# Mutating a nanobody against a LytTR family protein

A surface that mixes hydrophobic side chains, acidic groups and exposed backbone poses a chemical problem: a binder must cover the greasy parts without leaving polar atoms buried and unpaired. The target here, a LytTR family DNA-binding domain-containing protein from Spirosomataceae, presented such a surface across helices, strands and loops.

Target sequence: MESYSSYSVKQATRATAASYSPTLQGTDIAIYIMGQIQWLSPDEITCLEGEGNYTYVYTCRGKRFLVSRTLKSLTEHLNDTFLRVHKSYIVNTGYIVDRIDDDRVIRLVCGKEVVVARRKIKEIAELLNLYQGRISA

Starting nanobody (VHH): QVQLVETGGGLVQPGGSLRLSCAASGFAIFGLIMGWARQVPGKGLEWVSRIAGVDKAQYQDSVKGRFTISRDNAKSTVYLQMNSLKPEDTAVYYCAKIGFSGPKVIVLWGQGTQVTVSS

All structures and outcomes described here were predicted by a model, and none was measured. Numbering is sequential along each chain and follows no antibody scheme. Each mutant was made from and compared with the baseline, meaning the best design up to that point.

## G99N

Binder G99, in CDR3, only grazed target D80. Its mutation to asparagine was strongly disfavored by the calculation. No reliable bound pose emerged, so contacts could not explain the result. Glycine can adopt backbone angles that strain other residues, and the loop may have needed that freedom. G99 was kept.

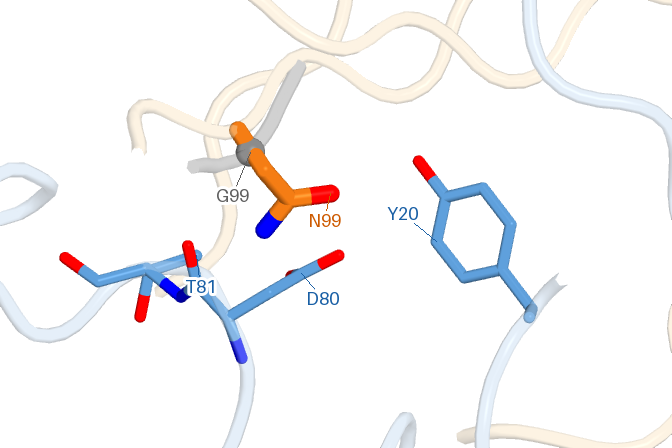
G99N laid onto the baseline pose near target Y20, D80 and T81, with the old side chain gray, the new one orange and target residues blue. In every panel, a dashed line is a polar contact in that particular model; the description keeps to bonds found in a majority of the models.

## P103L

Further along CDR3, P103 brushed target E123 and L127. Predicted binding was improved when it became leucine. L103 packed against both helical residues, while binder A28 and I106 gained backbone hydrogen bonds to target Q25 and Y20, respectively. Leucine's longer reach probably let it cover more of the helix, although removing proline could also have relaxed the loop. This mutant became the baseline.

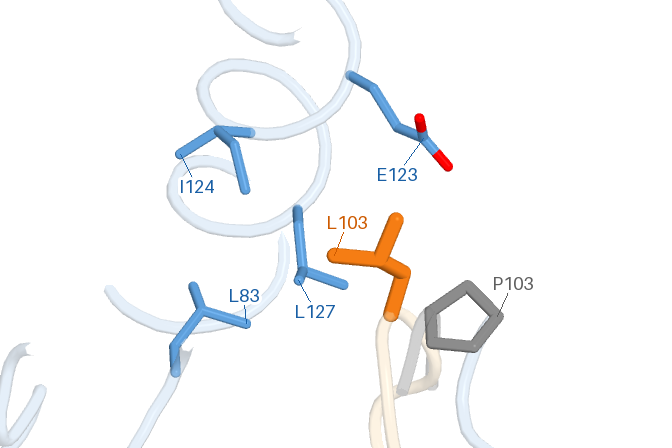
P103L with target L83, E123, I124 and L127.

## G102W

The neighboring G102, in faint contact with target L83, was changed to tryptophan. The mutation was predicted to be highly deleterious, and the model could not place the nanobody with confidence. The bulky indole may have crowded the loop, or the backbone may have required glycine. The baseline stood.

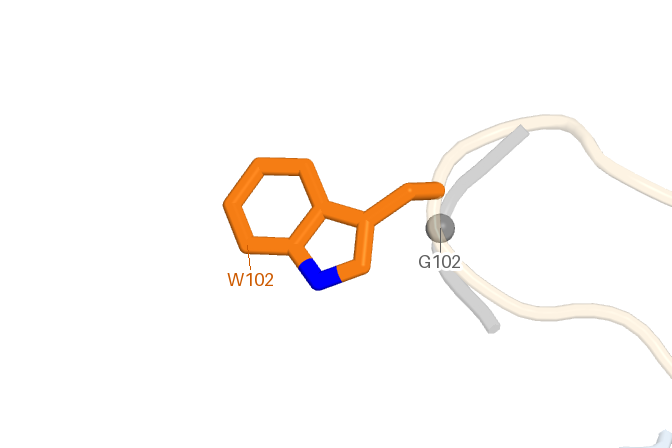
G102W, with no target residue close enough to be drawn.

## F30K

In CDR1, F30 rested against target D43. Replacing it with lysine was predicted to boost binding. K30 still packed on D43, although it lay near the like charge of target R61, and binder L103 lost its contact with target L127. A flexible, positive side chain plausibly suited the acidic D43 and adjacent E44 better than a phenyl ring did. F30K joined P103L in the baseline.

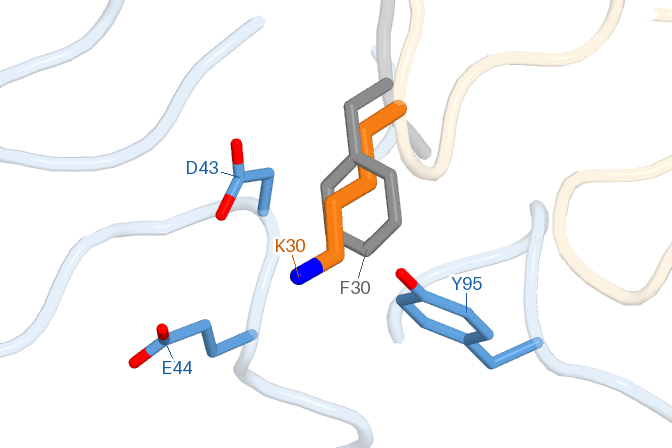
F30K with target D43, E44 and Y95.

## V105L

CDR3 residue V105 touched target A12, L127 and Y131. With leucine there, predicted binding was essentially unchanged. L105 traded L127 for target L130 and made a backbone hydrogen bond with target T13. Binder K97 and L103 also gained contacts with target Y20 and I124, respectively. The patch seemed to accept either aliphatic residue, and the added contacts brought no clear advantage, so valine stayed.

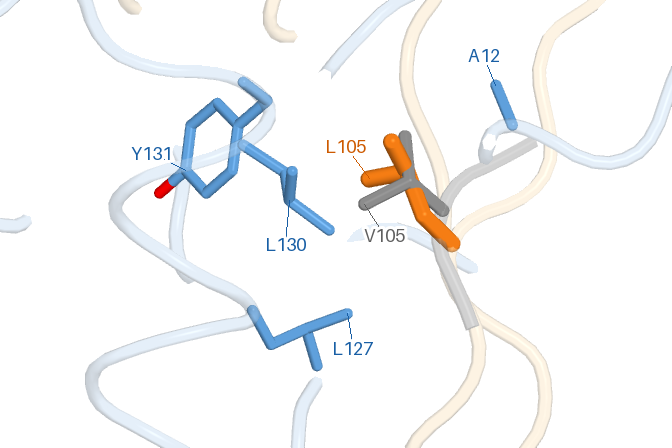
V105L with target A12, L127, L130 and Y131.

## I98E

I98, also in CDR3, lay against target Y131. Glutamate in its place was predicted to diminish binding sharply, and no dependable pose was obtained. A likely cost was stripping water from a carboxylate where a hydrocarbon had met an aromatic ring. The mutation was dropped.

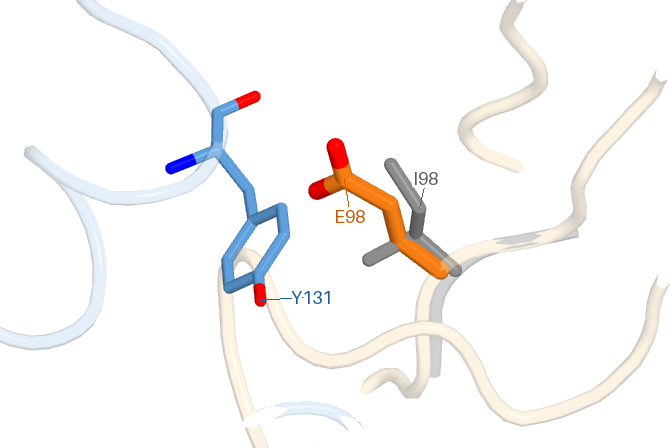
I98E laid onto the baseline pose beside target Y131.

## V107D

In CDR3, V107 packed on target A12 and paired its backbone with those of target T13 and A15. The calculation heavily disfavored aspartate here. D107 made only glancing contact with target Q11, A12 and Y20, and the backbone pairing was gone. Target A12 gained a contact with binder W109 but lost one with binder V105. Valine favors the extended backbone that such pairing needs, whereas aspartate probably suited neither that geometry nor the nonpolar neighbor. V107 was retained.

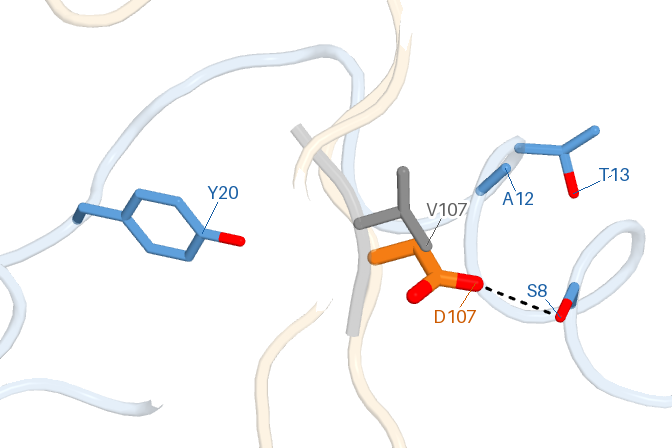
V107D with target S8, A12, T13 and Y20.

## G99Y

This mutant put tyrosine at binder G99, which had scarcely touched target D80. Predicted binding was greatly reduced. Y99 did pack on target Y20 and D80, and binder V2, K97 and I106 gained contacts. However, binder I33, W47 and K97 lost their packing on target T93, S8 and L24, respectively. Accommodating the ring may have distorted the loop and its surroundings, a reminder that new local contacts need not improve a whole interface. Glycine remained.

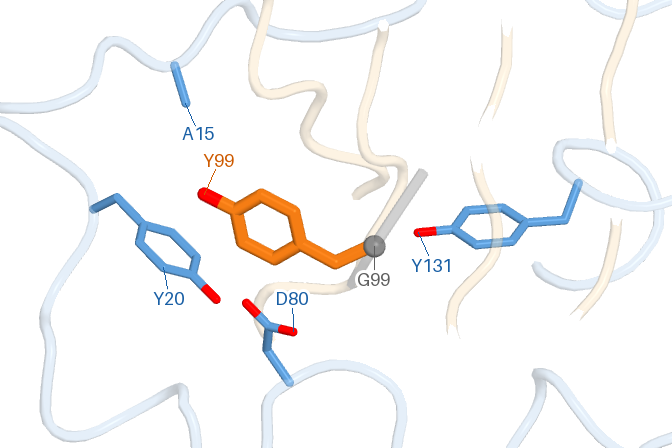
G99Y with target A15, Y20, D80 and Y131.

## R50K

R50, in CDR2, leaned on target Y131 and hydrogen-bonded to the backbone of target Y131 and G133. The change to lysine was predicted to be neutral. K50 kept the packing but not the hydrogen bonds, and binder W47, V105 and I106 also shed contacts. Those bonds apparently contributed little net benefit, perhaps because water could replace them. The baseline kept arginine.

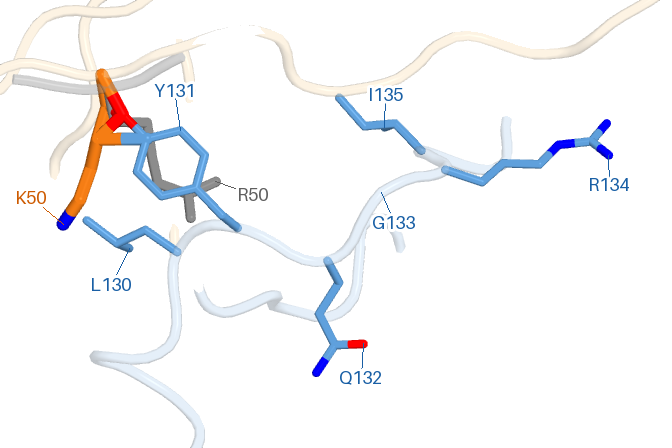
R50K with target L130, Y131, Q132, G133, R134 and I135.

## V107E

Binder V107, with its side chain on target A12 and its backbone bonded to target T13 and A15, was next mutated to glutamate. This was predicted to be severely deleterious, and the model settled on no convincing complex. Together with the aspartate mutant, the result suggested that negative charge was poorly tolerated here at either side-chain length. Valine stayed.

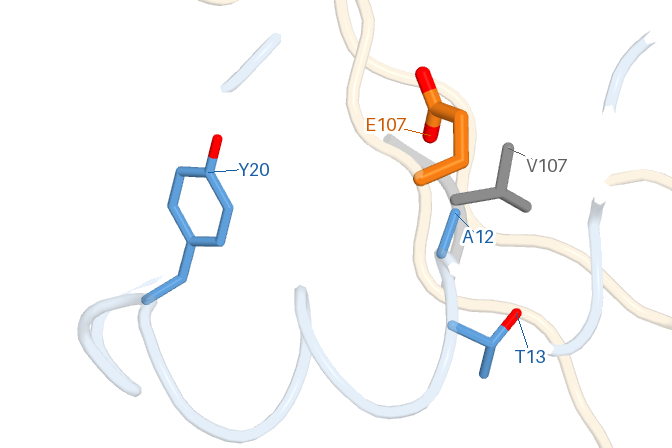
V107E with target A12, T13 and Y20.

## Y59W

Y59, in CDR2, had no stable contact with the target. Tryptophan left predicted binding about the same. W59 likewise found no steady partner, and binder V105 lost its contact with target A12. Exchanging aromatic rings probably mattered little because neither engaged the target. The mutation was not carried forward.

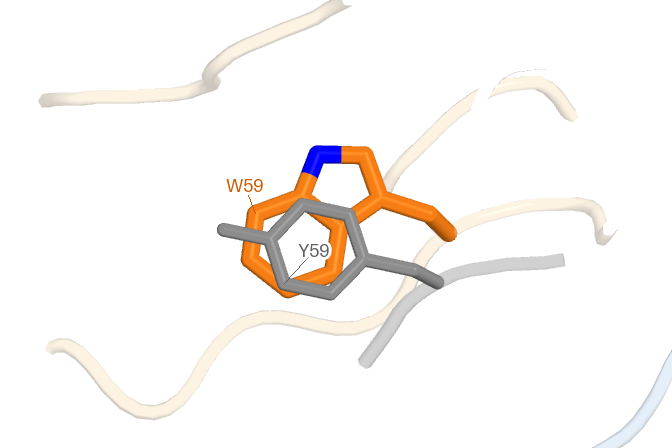
Y59W, with no target residue near enough to be shown.

## Q58N

The adjacent Q58 packed on target Q132 and G133 and hydrogen-bonded to the Q132 backbone. Shortening it to asparagine was neither favored nor disfavored by the calculation. N58 touched target I135 instead, binder L103 regained target L127, and binder W47 lost target S8. One set of modest interactions seemed to substitute for another, and Q58 was kept.

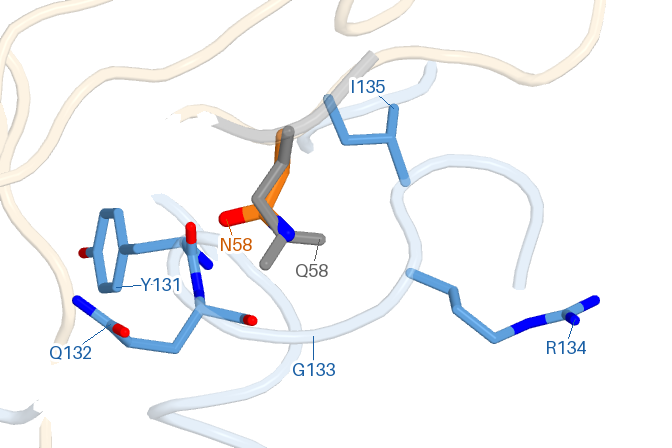
Q58N with target Y131, Q132, G133, R134 and I135.

## K30H

Binder K30, which lay against target D43 and near target R61, was changed to histidine. Predicted binding was reduced, even though H30 kept the D43 contact and added a hydrogen bond to target Y95. Histidine is mostly uncharged at neutral pH, so lysine's advantage over both it and phenylalanine was consistent with a preference for positive charge beside the acidic patch. K30 remained in the baseline.

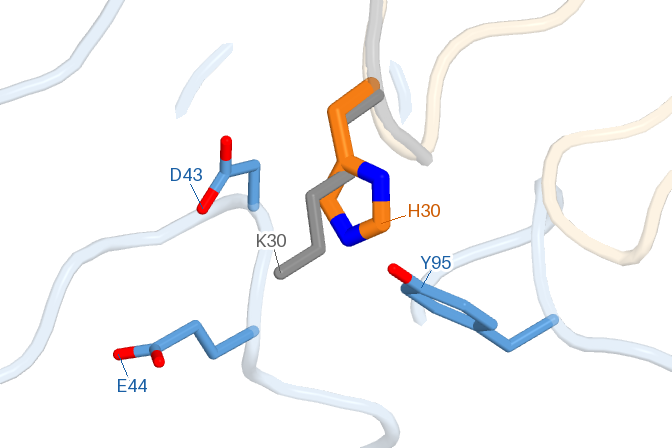
K30H with target D43, E44 and Y95.

## G99V

Valine was then placed at binder G99, whose contact with target D80 had been marginal. The mutation was predicted to diminish binding greatly and gave no trustworthy pose. Polar, aromatic and aliphatic replacements had now fared alike, which pointed to a need for glycine's small size or backbone freedom. The baseline did not change.

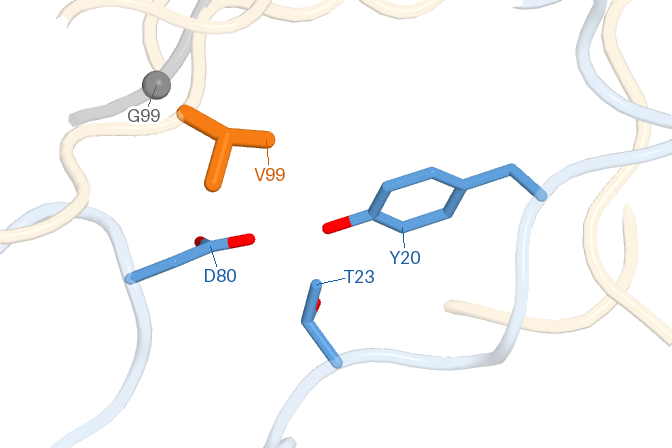
G99V with target Y20, T23 and D80.

## K56Y

In CDR2, K56 donated a hydrogen bond to the backbone of target V97. Its mutation to tyrosine was strongly favored by the calculation. Y56 packed against target Y95, V97, V109 and A137, a largely nonpolar cluster that probably suited an aromatic ring better than a charged amine.

The pose also shifted. Binder K30 exchanged its packing on target D43 for a salt bridge and gained a backbone hydrogen bond to target Q25, against which binder A28 now packed. Binder V2 and L32 lost contact with target L24 and T81, respectively. Some of the predicted benefit may therefore have come from reseating the nanobody. K56Y was carried forward.

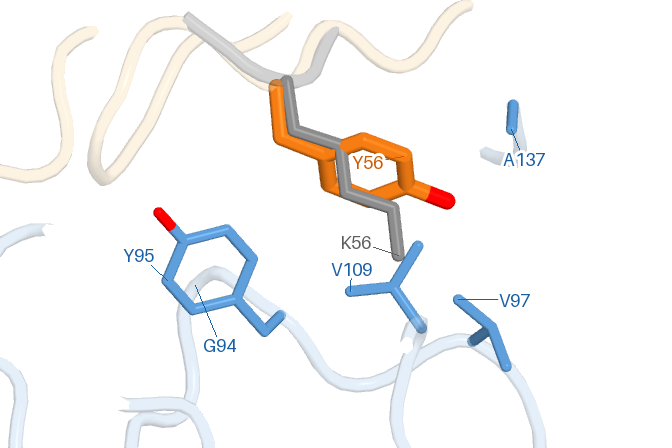
K56Y with target G94, Y95, V97, V109 and A137, the old binder laid onto the new pose.

## P103L, F30K and K56Y together

The best design overall carried these three mutations, and its predicted binding was greatly improved over the start, with a confidently modelled interface.

Final sequence: QVQLVETGGGLVQPGGSLRLSCAASGFAIKGLIMGWARQVPGKGLEWVSRIAGVDYAQYQDSVKGRFTISRDNAKSTVYLQMNSLKPEDTAVYYCAKIGFSGLKVIVLWGQGTQVTVSS

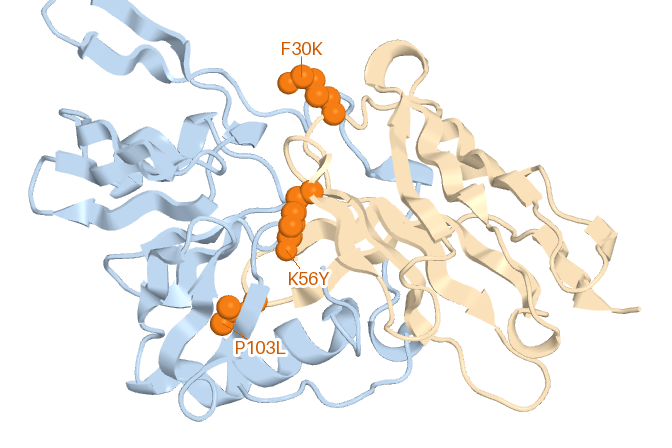
The whole final complex, with the target pale blue, the binder pale orange and the side chains that differ from the start as orange spheres.

## What this target wants from a binder

The predictions favor a hydrophobic CDR3 against the target helix bearing I124, L127, L130 and Y131. Binder I98, F100, L103 and V105 covered that surface in the final model. Leucine was preferred to proline at position 103, while position 105 accepted valine or leucine. Binder K97 formed a salt bridge with target D80, and framework W47 met target V9, Y131 and I135, although these two residues, like F100, were never mutated.

In the other loops, the predictions favor tyrosine at binder position 56, against the cluster around target Y95 and V97, and lysine at position 30, beside target D43. Conservative mutations at binder positions 50, 58 and 59 appeared neutral, but they were assessed before the pose shifted.

The calculations argue against acidic residues at binder positions 98 and 107, against replacing G99, and against a bulky residue at G102. Both glycines hardly met the target, so sparse contact alone was a poor guide to which positions could safely change.